# Nanobody design against a Pasteurellaceae plasmid stabilization protein

Target, a plasmid stabilization protein from Pasteurellaceae: MPNWIITRPAQNNLREIMTSVSYYTGYVNSGIKLYNDLTEYFDKLAFMPLGLGTDIGDGKRQAFCRGYRIIYKIIDGNVYILTIIHSSRLYPDP

Starting nanobody, numbered sequentially along the chain: QVQLQESGGGLVQPGGSLRLSCAASGTGANLDLAGWYRQAPGKERELVASILGDDLTLYAESVEGRFTISRDNVKNTLYLQMNSLKPEDTAMYYCRDSTVGSWGQGTQVTVSS

Structure prediction before any mutation:
Amino acid sequence: MPNWIITRPAQNNLREIMTSVSYYTGYVNSGIKLYNDLTEYFDKLAFMPLGLGTDIGDGKRQAFCRGYRIIYKIIDGNVYILTIIHSSRLYPDP
Amino acid sequence: QVQLQESGGGLVQPGGSLRLSCAASGTGANLDLAGWYRQAPGKERELVASILGDDLTLYAESVEGRFTISRDNVKNTLYLQMNSLKPEDTAMYYCRDSTVGSWGQGTQVTVSS
Repeated sequence: MPNWIITRPAQNNLREIMTSVSYYTGYVNSGIKLYNDLTEYFDKLAFMPLGLGTDIGDGKRQAFCRGYRIIYKIIDGNVYILTIIHSSRLYPDP
Repeated sequence: QVQLQESGGGLVQPGGSLRLSCAASGTGANLDLAGWYRQAPGKERELVASILGDDLTLYAESVEGRFTISRDNVKNTLYLQMNSLKPEDTAMYYCRDSTVGSWGQGTQVTVSS
């Protein structure tokens, strides 16, 4: 089965996103569908790492899910999720 | 590699309770991002509950207030306490380590009179 790994920075990004969604909606579980969609998308990335997303240089690729930019790279056939940020935010950070 | 072993499933009457366990082992195993999923016959696998770090839990609307996800970091084990079980909760329940996308083998829960 294709594998993905979520790096510590991306884990923190994901927790921040889920916390923010719960805060803005006022409903603690409003992020569950977004969380599920993102992790299902990671499964797709691991299956088609070159077919989904685009090359952005320095060995990195980007893809989009639910309005979030996912920065990843491929090491030994595994997808490493490096960054998850809202697509309206700049990347790389100025 | 991370290995996950579920246990605690079984047959229970409506209104009953079960506690599922998922023991994680292997190199790099942790349950910082982890969850329980279920798949009923003829349906797609669905997310039931997730833990994200030390203090954020998420639940599907269908189980909110009845199920509780928890983690024991000493035993490296994820739990799902299922109360007030309904026939609609009948499914194969899977544990997932969402730091690496790993799945367990599943444990069957059947709620029937």

All structures and binding effects here are computed rather than measured, and may be mistaken.

## Trial 1: Y59K/S98E/V100Q/G101E

Problem: What does Y59K/S98E/V100Q/G101E, spanning CDR2 and CDR3, do to the starting design?

Solution: Computed binding goes down sharply, and no reliable pose emerges. Originally, binder Tyr59's backbone and Ser98 hydrogen-bond to target Asn29 and Tyr35, while Val100 rests on target Ile5. New charges may suit this partly nonpolar surface poorly, but no single replacement can be blamed.

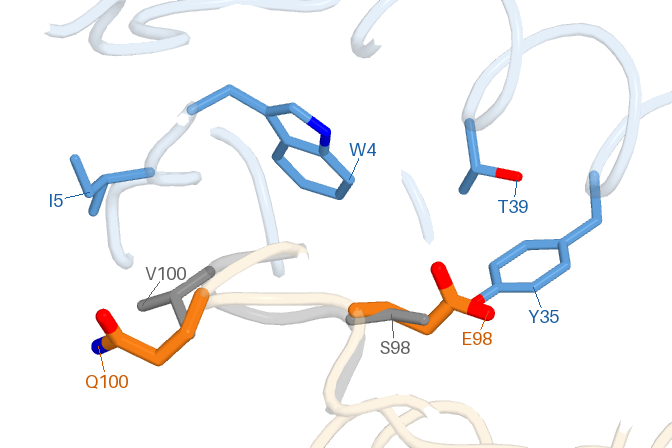
S98E/V100Q overlaid on the earlier pose near target Trp4, Ile5 and Tyr35, with old side chains gray, new ones orange and target residues blue. Dashes in these pictures mark polar contacts in a single prediction; only those that persist from model to model count as bonds in the text.

## Trial 2: S50V/L52Y/Y59M/T99W

Problem: How does S50V/L52Y/Y59M in CDR2 fare with T99W in CDR3?

Solution: The variant is predicted to bind worse. Binder Trp99 keeps the backbone hydrogen bond to target Ile6 and adds packing on Thr7, Arg8 and Gln11. However, binder Tyr52 trades target Tyr35 for Thr19, and Met59 lacks the bond to Asn29, losses that may outweigh the gain.

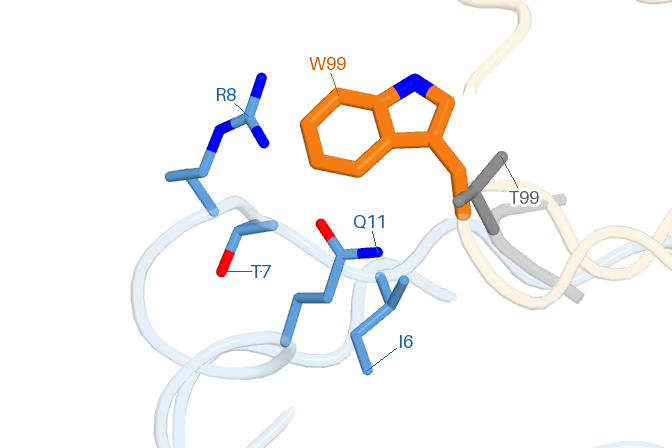
T99W beside target Ile6, Thr7, Arg8 and Gln11.

## Trial 3: G101I

Problem: What follows from G101I in CDR3?

Solution: It is expected to reduce affinity. Binder Gly101 only grazes target Trp4, whereas Ile101 lies against target Asp43, a poor partner for hydrocarbon. Binder hydrogen bonds to target Tyr27 and Asn29 also disappear.

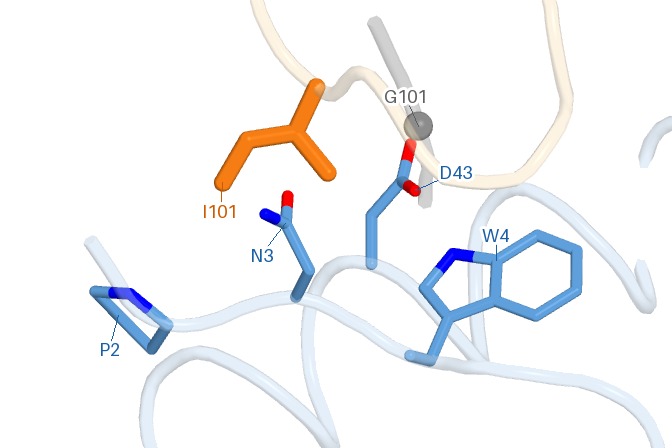
G101I near target Trp4 and Asp43, with the old binder overlaid on the new pose.

## Trial 4: L33M/S98I

Problem: How does pairing L33M in CDR1 with S98I in CDR3 change binding?

Solution: Computed binding goes up, and this becomes the working design. Binder Met33 packs on target Gln11 and Leu14, where leucine met Ile6 and Gln11. Ile98 gives up serine's hydrogen bond to target Tyr35 and brushes Trp4, Ile6 and Tyr35. Nonpolar side chains plausibly suit this patch, though their separate contributions are unknown.

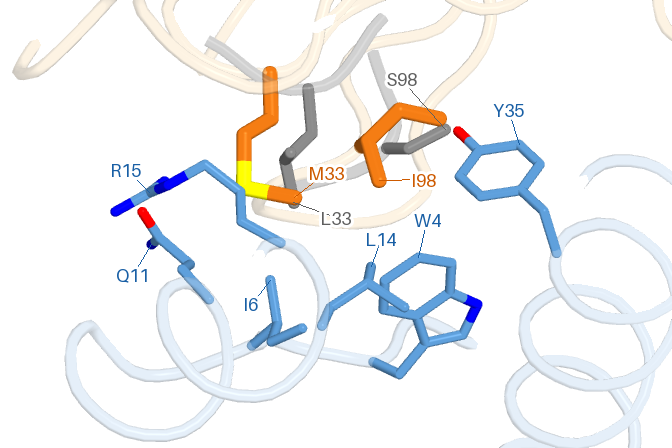
L33M/S98I among target Trp4, Ile6, Gln11, Leu14 and Tyr35.

## Trial 5: I98W

Problem: What does I98W do at the same CDR3 position?

Solution: It underperforms badly in silico. Binder Trp98 reaches target Met18, Ile32 and Tyr35, but the pose shifts, and binder Leu47 and Ser50 lose Tyr35. The ring probably cannot fit without displacing its neighbors.

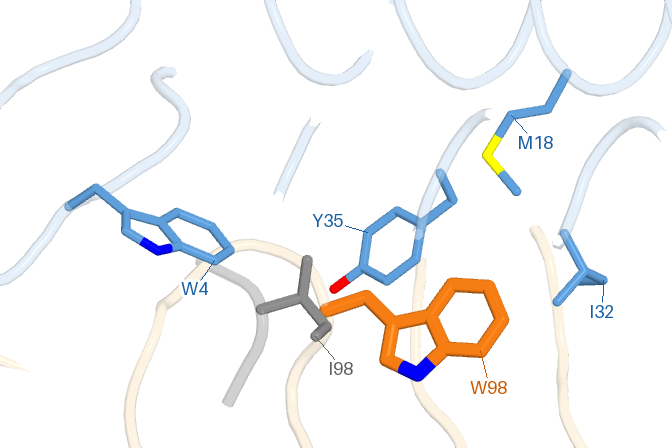
I98W with target Trp4, Met18, Ile32 and Tyr35.

## Trial 6: L58N/S102T

Problem: What happens with L58N in CDR2 and S102T in CDR3?

Solution: The pair is predicted to bind far worse, with no dependable pose. Binder Leu58 had covered target Ile32 and Tyr35, while Ser102 merely skimmed Asn3. Putting a polar amide on that hydrophobic patch is the likelier cause, although it is not tested alone.

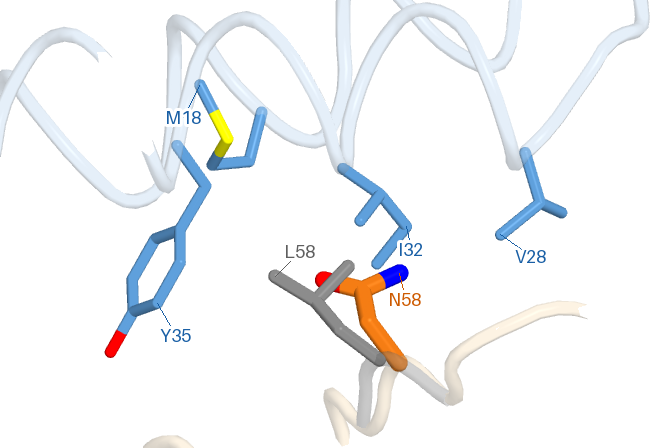
L58N overlaid on the earlier pose near target Ile32 and Tyr35.

## Trial 7: G53D

Problem: How does G53D in CDR2 affect the working design?

Solution: It is expected to enhance affinity and is carried forward. Binder Gly53 hardly reaches target Arg15, but Asp53 packs against it. Binder Met33, Leu56 and the Leu52 backbone also engage that arginine, although Asp32 loses its salt bridge to it. Complementary charge probably helps, even without a salt bridge from Asp53 in this model.

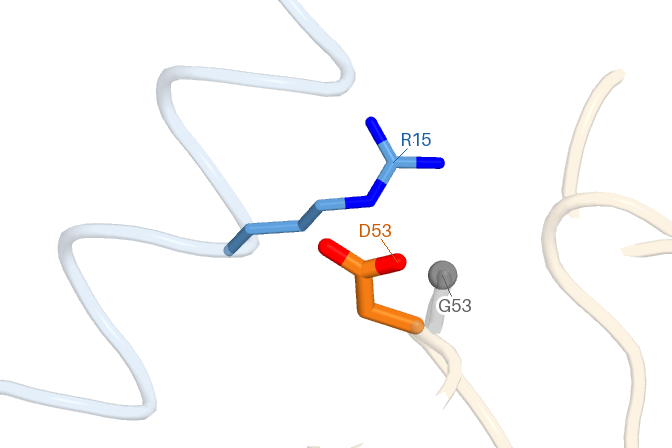
G53D beside target Arg15.

## Trial 8: G101P

Problem: What is the effect of G101P in CDR3?

Solution: Computed binding goes down. Binder Pro101 packs on target Trp4, which glycine scarcely met, and Ile98 joins it. These gains do not explain the decline; lost backbone freedom might.

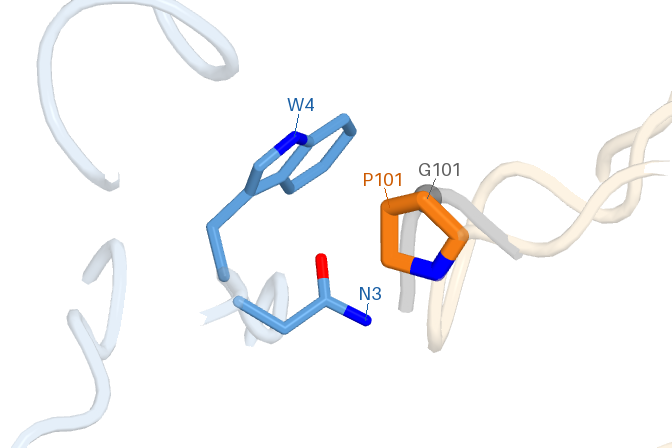
G101P beside target Asn3 and Trp4.

## Trial 9: S50L

Problem: How does S50L in CDR2 fare?

Solution: A large loss of affinity is predicted. Binder Leu50 packs on target Met18 and Tyr35 but cannot make serine's hydrogen bond to Tyr35. Neighboring Leu52 loses target Met18 and its backbone bond to Arg15, suggesting that the two leucines crowd each other.

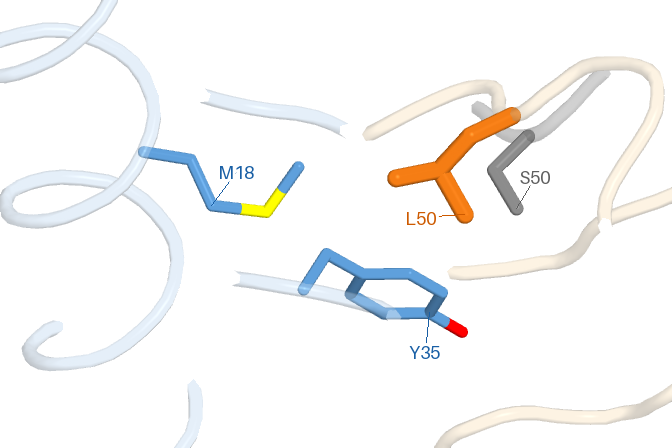
S50L beside target Met18 and Tyr35.

## Trial 10: D32N/M33I/L52I/I98F

Problem: What does D32N/M33I/L52I/I98F, touching all three CDRs, do?

Solution: This set underperforms in silico. Binder Asn32 hydrogen-bonds to target Gln11, and Phe98 packs on Trp4, Tyr35 and Thr39. Yet binder Ile33 gains target Tyr35 while losing Ile6, Leu14 and Arg15, and Ile52 lacks the backbone bond to Arg15. Methionine's reach may be missed.

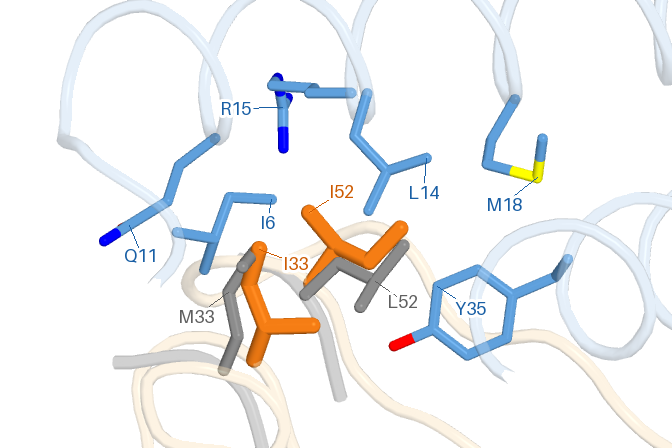
M33I/L52I among target Ile6, Leu14, Arg15, Met18 and Tyr35.

## Trial 11: G101D

Problem: What follows from G101D in CDR3?

Solution: Computed binding drops steeply, leaving no trustworthy pose. Binder Gly101 sits by target Trp4, with Asp43 nearby, so an added carboxylate may be repelled.

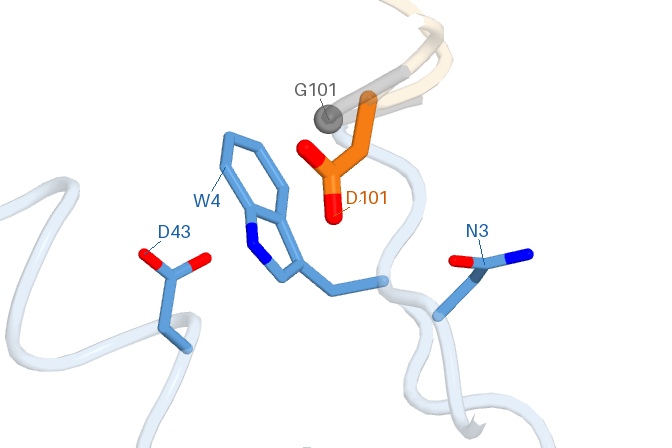
G101D near target Asn3, Trp4 and Asp43.

## Trial 12: D53E/S102K

Problem: How does D53E in CDR2 fare alongside S102K in CDR3?

Solution: Together they are expected to reduce affinity. Binder Glu53 forms a salt bridge with target Arg8 instead of resting on Arg15, and Lys102 only skims Asn3. Binder Asp54 picks up Arg15, but Met33, Leu56 and the Leu52 backbone release it. The longer acid may unsettle this cluster.

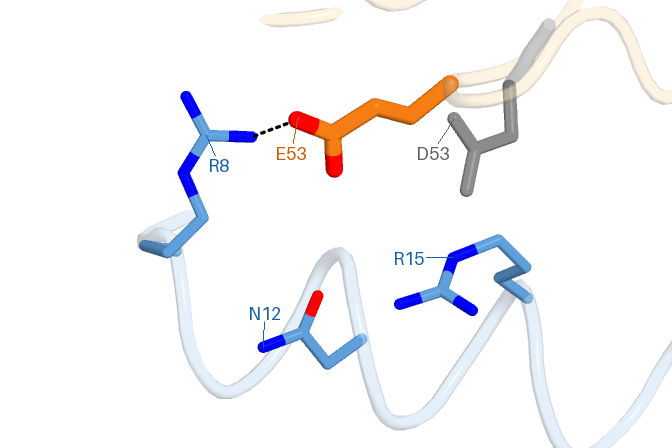
D53E near target Arg8, Asn12 and Arg15.

## Trial 13: R96V/V100M

Problem: What does R96V/V100M do in CDR3?

Solution: The design is predicted to bind much worse, and its placement becomes uncertain. Valine cannot replace binder Arg96's salt bridge with target Asp43. That loss probably dominates, since Val100 only lightly touches target Asn3, Trp4 and Ile5.

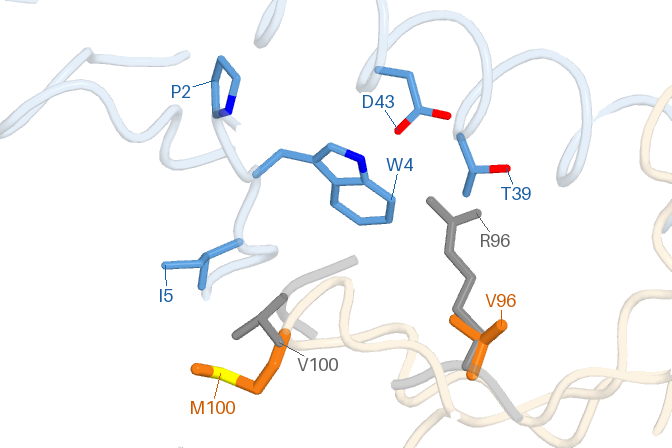
R96V/V100M near target Trp4, Ile5 and Asp43.

## Trial 14: L52I

Problem: What does L52I in CDR2 do alone?

Solution: Computed binding is essentially unchanged, and the working design keeps leucine. Binder Ile52 preserves the backbone bond to target Arg15 and packing on Met18 and Tyr35, while also resting on Arg15. Either isomer seems to fit.

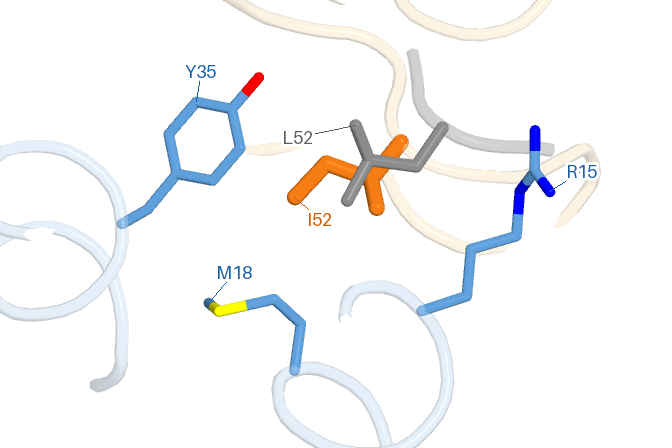
L52I beside target Arg15, Met18 and Tyr35.

## Trial 15: M33W/R96K/I98V/S102H

Problem: How does M33W in CDR1 fare with R96K/I98V/S102H in CDR3?

Solution: Predicted affinity falls. Binder Lys96 keeps the salt bridge to target Asp43, Val98 packs on Thr39, and His102 hydrogen-bonds to Asn3. Binder Trp33 trades target Ile6 for Tyr35, while Leu52 loses Met18 and its bond to Arg15. Tryptophan's bulk may disturb CDR2, but the cause is not isolated.

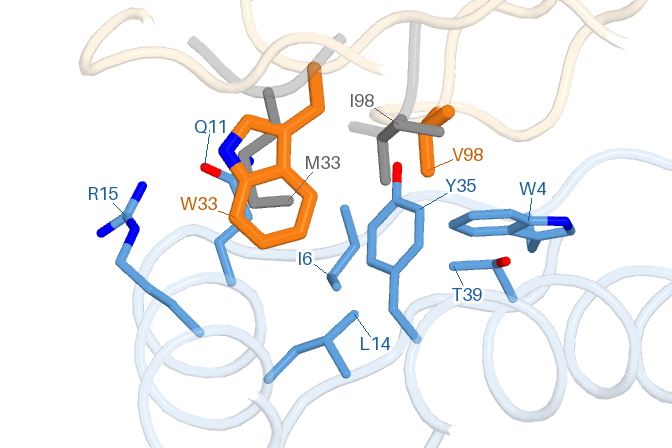
M33W/I98V among target Ile6, Leu14, Arg15, Tyr35 and Thr39.

## Trial 16: S50L/L52I/Y59Q/G101P

Problem: What happens with S50L/L52I/Y59Q in CDR2 and G101P in CDR3?

Solution: The combination outperforms the working design in silico and is kept. Binder Leu50 packs on target Tyr35 without serine's hydrogen bond, while Ile52 holds Met18 but loses Arg15 and Tyr35. Binder Pro101 and Ile98 pack on target Trp4, Gln59 brushes Val28, Asn29 and Ile32, and Glu61 adds a backbone bond to Asn29. Alone, S50L and G101P lower computed binding and L52I is neutral. Ile52 may make room for Leu50, or Y59Q may be responsible.

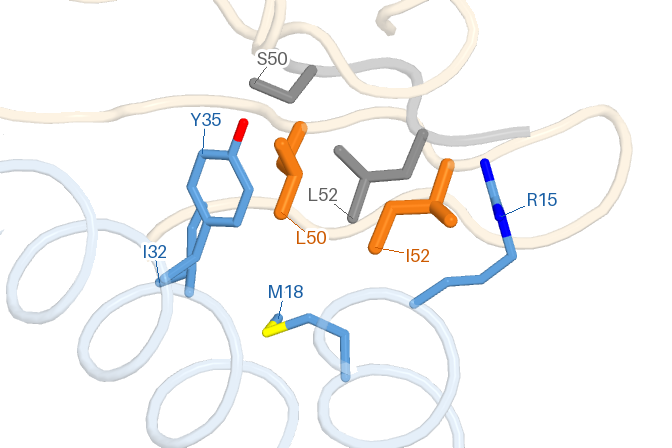
S50L/L52I beside target Arg15, Met18, Ile32 and Tyr35.

## The final design

The best design overall carries L33M/S50L/L52I/G53D/Y59Q/S98I/G101P and is predicted to bind far better than the start, with a confidently modelled interface.

Final sequence: QVQLQESGGGLVQPGGSLRLSCAASGTGANLDMAGWYRQAPGKERELVALIIDDDLTLQAESVEGRFTISRDNVKNTLYLQMNSLKPEDTAMYYCRDITVPSWGQGTQVTVSS

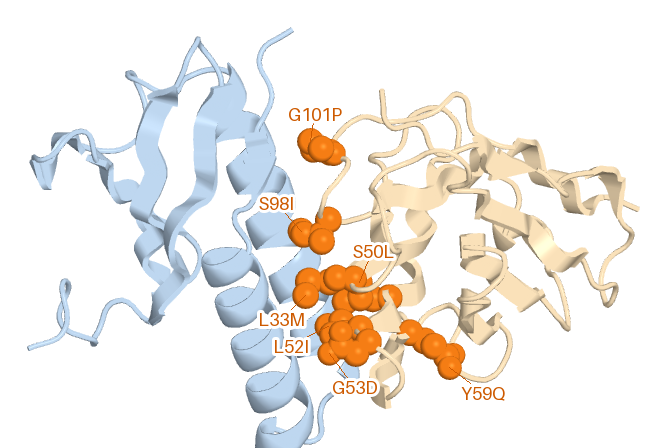
The final complex, with the target pale blue, the binder pale orange and changed side chains as orange spheres.

## What this target wants

The predictions favor medium-sized nonpolar side chains over the target's helical face. Binder Met33 covers target Leu14, Arg15 and Tyr35; Leu47, Leu50 and Leu58 share the patch around Ile32 and Tyr35; and Ile52 meets Met18. Binder Ile98 spans target Trp4, Ile6, Leu14 and Tyr35.

Around this core, they favor a short acid at binder position 53, which ends up salt-bridged to target Arg15, and a positive charge at 96 facing target Asp43. Framework Glu61 hydrogen-bonds to target Asn29.

They disfavor tryptophan at binder position 98, aspartate or isoleucine at 101 and, less certainly, a polar residue at 58 or loss of the charge at 96. Leu50 and Pro101 are favored only in combination with Ile52 and Gln59, so replacements are best judged in context.